User: The target is a thioesterase domain-containing protein.

Target sequence: MAEPHAGVWLDDKTHQLSVRVYYEDTDFTGVVYYANYLKFLERGRTDALRCAGVSHAEILKLDPPLGFAVRKINLDYLKPARIDDALTIETRFVAAKGARLVIRQRVICAAEVLVTADVEAACIDIEGRPRRLPKTMLDQVQRYVTD

Starting minibinder: LLVLVSVDEQGRVHIHAEVPMPEGSTVELSFIMPATAEEAAAFVAEVLRDTFGVPEDSVREVERELRRQM

The predicted pose of the binder on its target:
């Protein structure tokens, strides 16, 4: 069962998170700030990981504490989102190995792709050094890798 | 530190940056956006600061270079 306000993994290994655009996301004219798309995309990645069994809060409790940091991001802004738009944040895991997670994402509104993203994240310790996830967690993520 | 800026045939700005971090890693970003030079520079500075946690001196260096190239 899905938690309230949580996204969902579909049968084709696509994760979807619903996001409604509010005033806080837009400029005065109702157009979403470029930087807010990164926040939507981050929510999608975080929710995809949590639904796969990898909670940021849990890995922060490890010894050493772990987190994910974005190392590479490529964004293509195709069409703008506006106030009141209902967005789908689509996330797919492309590769998961060691400390590295490769992710493709899209921001979709009414069947139109607004933004595409390629993301590379690294699992790191508090000093920023790459660290492997525990094997059981890496195996959980690997179940959702498509390519 | 690398910063590259161009404009395509449709008038969209292409930005690529590679920014060294204090711990020795490098963050890499690329954006294609239908933005003005001012919007693009402000956006990249915001992303480097807020998303990547890039030190302020480096953020300002990237921002200055973006504005210079545009």
């Amino acid at each position: 069962m899905a938690e309230p306000h949580a996204g969902v993994w579909l049968d084709d290994k696509t994760h979807q998170l619903s996001v409604r655009v509010y005033y806080e996301d837009t400029d005065f004219t109702g157009v979403v700030y470029y930087a807010n798309y990164l926040k939507f995309l981050e929510r999608g990645r975080t929710d995809a990981l949590r639904c796969a069994g990898v909670s940021h809060a849990e890995i922060l409790k490890l010894d050493p504490p772990l987190g994910f940091a974005v190392r590479k991001i490529n964004l293509d802004y195709l069409k703008p989102a506006r106030i009141d738009d209902a967005l789908t944040i689509e996330t797919r895991f492309v590769a998961a190995k060691g400390a590295r997670l490769v992710i493709r994402q899209r921001v979709i509104c009414a069947a139109e792709v607004l933004v595409t993203a390629d993301v590379e994240a690294a699992c790191i310790d508090i000093e920023g050094r790459p660290r492997r996830l525990p094997k059981t967690m890496l195996d959980q993520v690997q179940r959702y890798v498509t390519d | 530190l690398l910063v590259l800026v161009s404009v395509d045939e449709q008038g969209r700005v292409h930005i690529h940056a590679e920014v060294p971090m204090p711990e020795g890693s490098t963050v890499e970003l690329s954006f294609i956006m239908p933005a003005t030079a001012e919007e693009a520079a402000a956006f990249v500075a915001e992303v480097l600061r807020d998303t990547f946690g890039v030190p302020e001196d480096s953020v300002r260096e990237v921002e200055r270079e973006l504005r210079r190239q545009m």

Every structure and outcome here is a computed prediction, with nothing measured in a lab. What does M33Y do to the binder?

Expert: M33Y is computed to be strongly unfavorable. In the binder's third strand, M33 rests against target Y34 and Y77, while tyrosine keeps only Y34. Binder I32 also loses its backbone hydrogen bond to target Y77, suggesting that the ring disturbs the strand pairing.

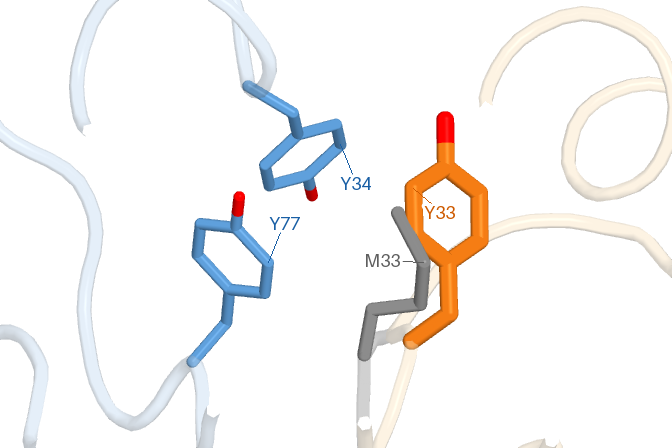
M33Y with target Y34 and Y77, showing the old side chain in gray, the new in orange and target residues in blue. Here and below, any dashes link polar atoms that lie close in one sampled model; the text counts only contacts that most of the models share.

User: What about E28S?

Expert: E28S is computed to be neutral. This third-strand position gives up its salt bridge with target K72 but keeps its backbone hydrogen bonds to target R71 and I73, which may matter more.

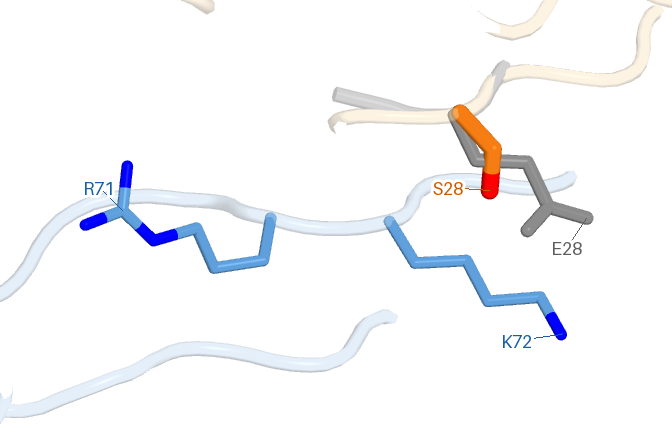
E28S with target R71 and K72.

User: And E28D, which keeps the charge?

Expert: E28D also comes out neutral. The shorter aspartate touches target K72 without forming the salt bridge, and the backbone pairing holds.

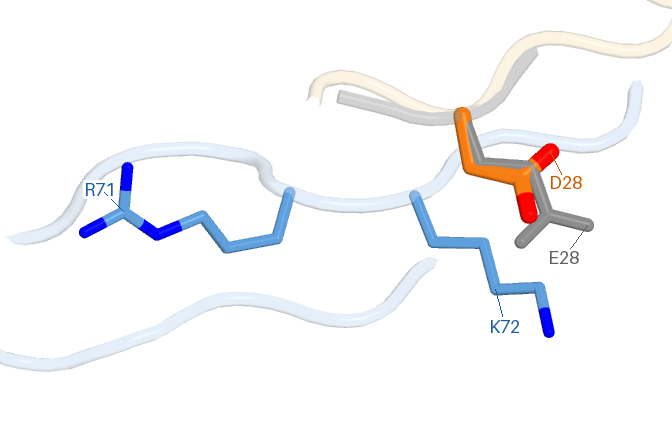
E28D beside target R71 and K72.

User: How does A35Y fare?

Expert: This mutant is computed to be strongly unfavorable. Both residues touch target Y34 from the loop after the third strand, but binder P34 loses its backbone hydrogen bond to that tyrosine. The added bulk probably displaces the loop.

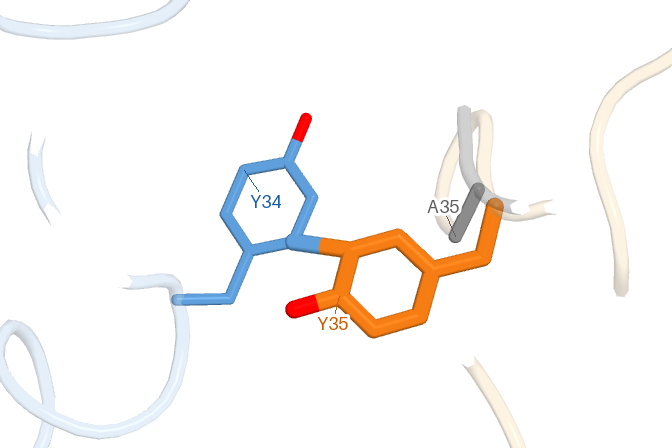
A35Y with target Y34.

User: What happens with F31H?

Expert: The computed effect of F31H is strongly unfavorable. From the third strand, binder F31 lies against target I73 and L75, whereas histidine reaches only L75. A polar ring likely suits these hydrophobic neighbors poorly.

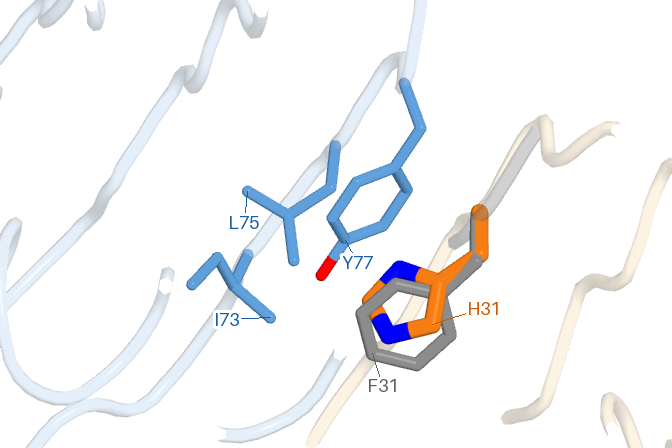
F31H with target I73, L75 and Y77.

User: And the same substitution in the first helix, F43H?

Expert: F43H is computed to be favorable and becomes the running best. Phenylalanine contacts target Y34, A35, L38 and Y77. Histidine keeps only the tyrosines but adds a hydrogen bond to Y77, which plausibly outweighs the lost packing.

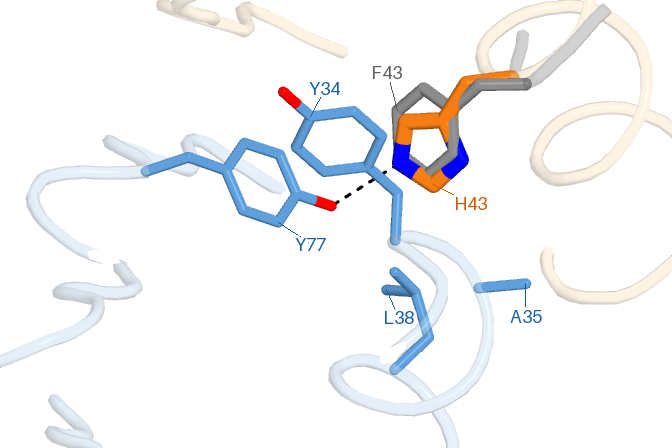
F43H with target Y34, A35, L38 and Y77.

User: Building on that, what does H43W do?

Expert: Against the running best, H43W is computed to be strongly unfavorable. Tryptophan additionally reaches target A35, L38 and L75, and hydrogen bonds to the backbone of target Y34 instead of to Y77. Despite its wider reach, the large ring may crowd the site.

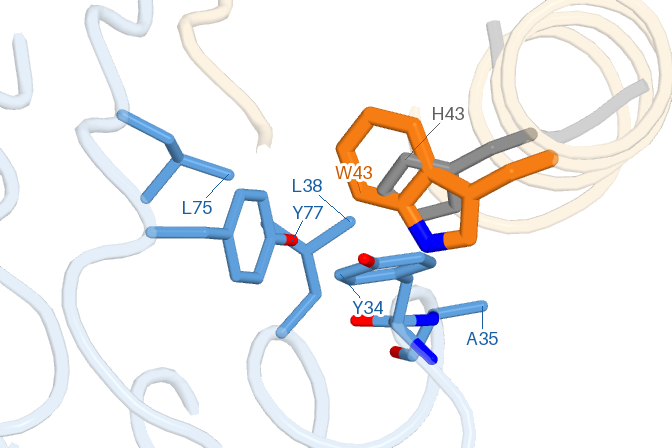
H43W with target Y34, A35, L38, L75 and Y77.

User: What about M33K?

Expert: M33K is computed to be highly unfavorable. Methionine's packing against target Y34 and Y77 disappears, and lysine finds no lasting contact. Its charged tip probably prefers water to this aromatic patch.

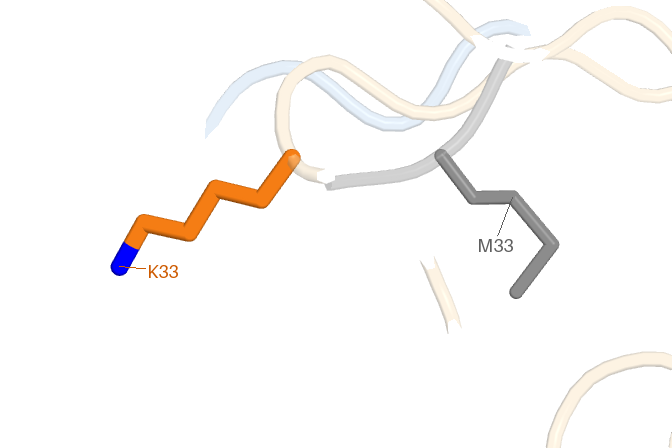
M33K, with the old binder laid onto the new pose and no target residue close enough to draw.

User: Does reversing a charge with E23R matter?

Expert: E23R is neutral in the prediction. This binder loop position trades a salt bridge with target R71 for packing against target E127 and a hydrogen bond to its backbone, apparently an even exchange.

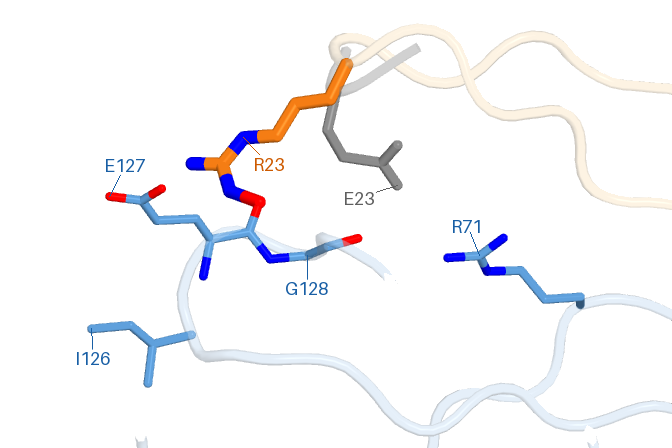
E23R with target R71, I126, E127 and G128.

User: What if E28G removes a side chain altogether?

Expert: E28G is computed to make little difference. Contact with target K72 goes, yet the backbone bonds to target R71 and I73 persist. As with serine and aspartate, the position seems to work through its main chain.

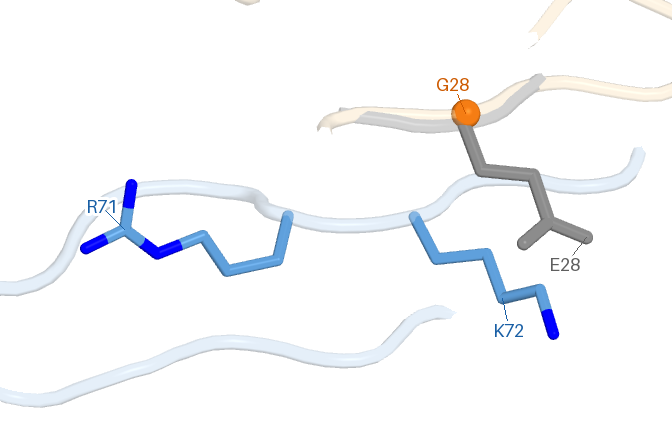
E28G with target R71 and K72.

User: How about E38S?

Expert: The mutant is computed to be neutral. Neither glutamate nor serine at this spot in the binder's first helix makes sustained contact with the target.

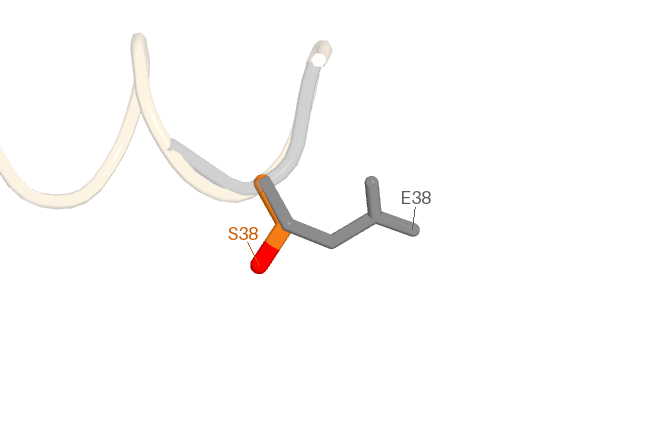
E38S, with no target residue near enough to draw.

User: What does M33F do?

Expert: M33F is computed to be unfavorable. Phenylalanine still meets target Y34 and Y77, but binder P34 loses its backbone hydrogen bond to target Y34. A rigid ring may fit less easily than flexible methionine.

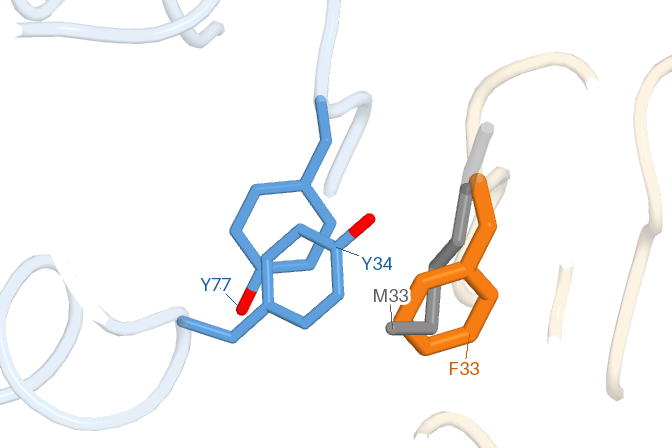
M33F with target Y34 and Y77.

User: And next door, P34F?

Expert: P34F comes out neutral. The binder loop keeps its backbone hydrogen bond to target Y34, while proline's contact with target Y77 is lost at no apparent cost.

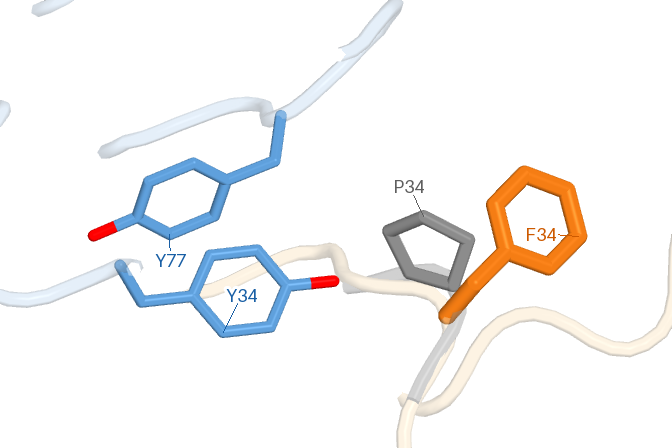
P34F beside target Y34 and Y77.

User: What happens with F31V?

Expert: F31V is computed to be favorable, making F43H+F31V the running best. Just before this edit, binder F31 touches only target L75. Valine keeps that contact, and binder L29 now reaches target I73. Unlike histidine, valine is nonpolar, and its compact, branched shape suits strands, so it may help this one settle.

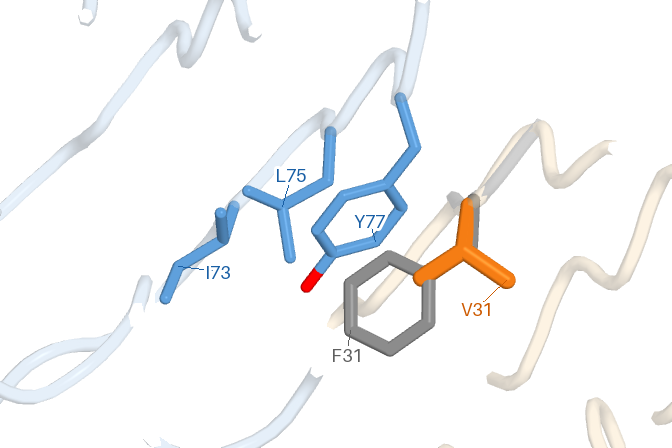
F31V with target I73, L75 and Y77.

User: How does I32L fare on that background?

Expert: The computed effect of I32L is neutral. Leucine preserves the third strand's backbone bonds to target L75 and Y77 and still leans on target D76. Binder R12 loses its salt bridge with that aspartate without evident penalty.

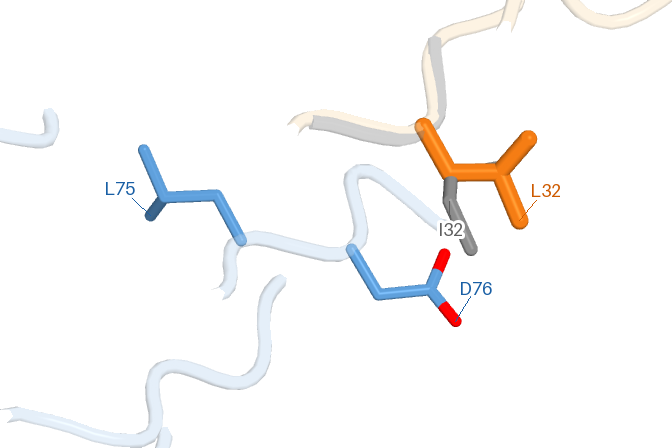
I32L with target L75 and D76.

User: What about M33W?

Expert: M33W is computed to be strongly unfavorable. Tryptophan retains target Y34 and Y77, though binder L29 parts from target I73. The contacts alone hardly explain so large a drop, but excess bulk is a possible cause.

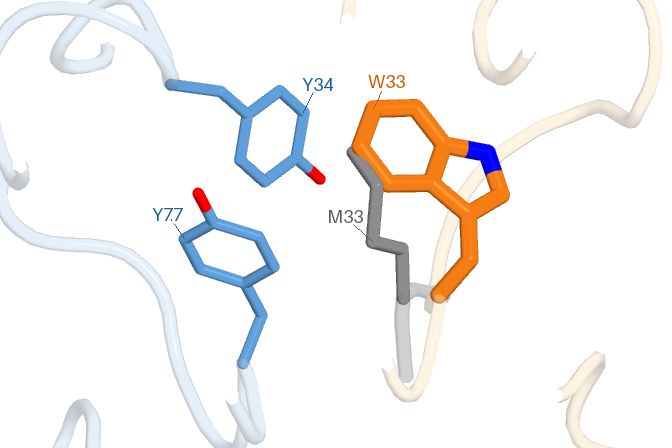
M33W with target Y34 and Y77.

User: And M33I?

Expert: M33I is computed to be neutral, so methionine stays. Isoleucine likewise touches target Y34 and Y77. Since lysine and all three aromatic replacements fare worse, the site seems to prefer a medium-sized, nonaromatic hydrophobic residue.

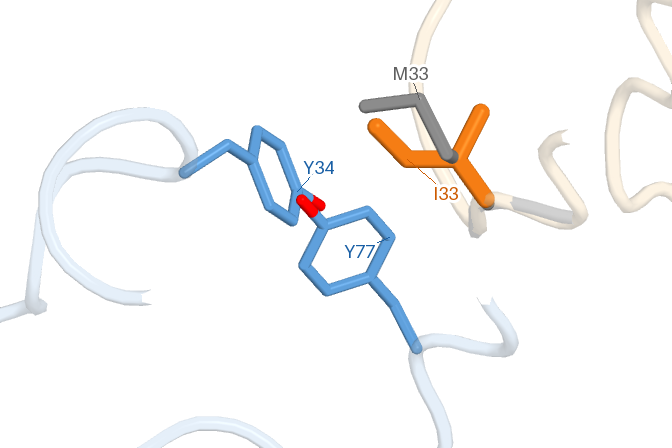
M33I beside target Y34 and Y77.

User: What does E23K do?

Expert: E23K leaves the prediction about the same. Like arginine, lysine exchanges the salt bridge with target R71 for packing against target E127 and a hydrogen bond to its backbone.

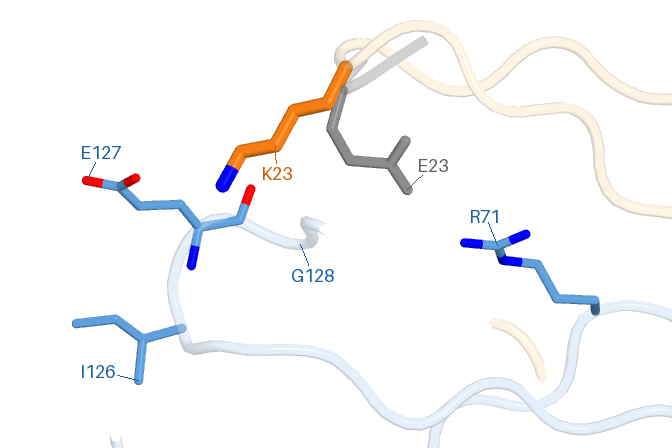
E23K with target R71, I126, E127 and G128.

User: How about S30L?

Expert: S30L is computed to be strongly unfavorable. In the middle of the third strand, binder S30 pairs with the backbone of target I73 and L75 and hydrogen bonds to target N74. With leucine those bonds vanish, the binder shifts, and the residue only grazes target I73. There is probably too little room for it.

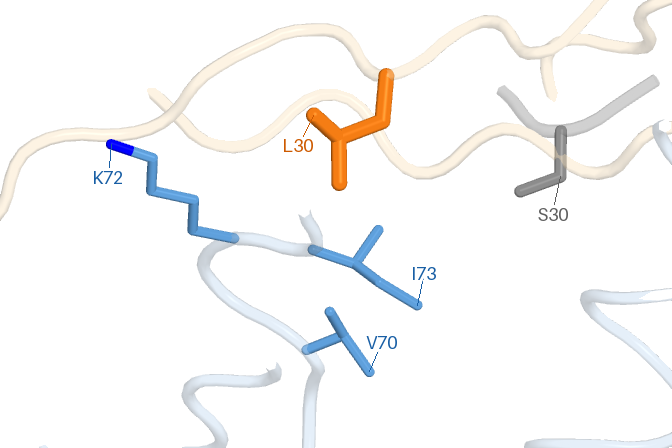
S30L with target V70, K72 and I73, the old binder laid onto the new pose.

User: Which design ranks highest overall?

Expert: F43H+F31V does. It is computed to be strongly favorable relative to the start, and its interface is predicted with confidence.

Its sequence: LLVLVSVDEQGRVHIHAEVPMPEGSTVELSVIMPATAEEAAAHVAEVLRDTFGVPEDSVREVERELRRQM

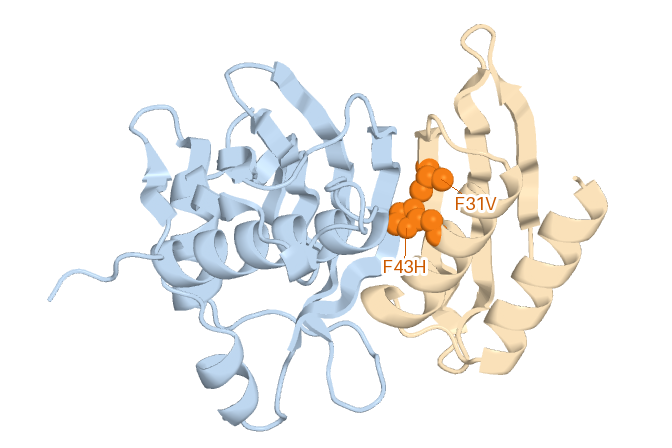
The whole final complex, with the target in pale blue, the binder in pale orange and the F43H+F31V side chains as orange spheres.

User: What does this target want from a binder?

Expert: The predictions favor a strand that pairs with the target's R71 to Y77 stretch through the backbones of binder positions 28, 30 and 32. Along that binder strand, they favor a small serine at 30, a compact nonpolar valine at 31, and methionine or isoleucine at 33. Around target Y34 and Y77, they prefer a small alanine at binder position 35 and a hydrogen-bonding histidine at 43. Binder V47 and F52 add hydrophobic packing, though no edit tests them.

Binder positions 23, 28, 32, 34 and 38 tolerate the substitutions tried, and individual salt bridges appear dispensable. The choices to avoid, according to the predictions, are leucine at 30, histidine at 31, lysine or aromatic rings at 33, tyrosine at 35 and tryptophan at 43.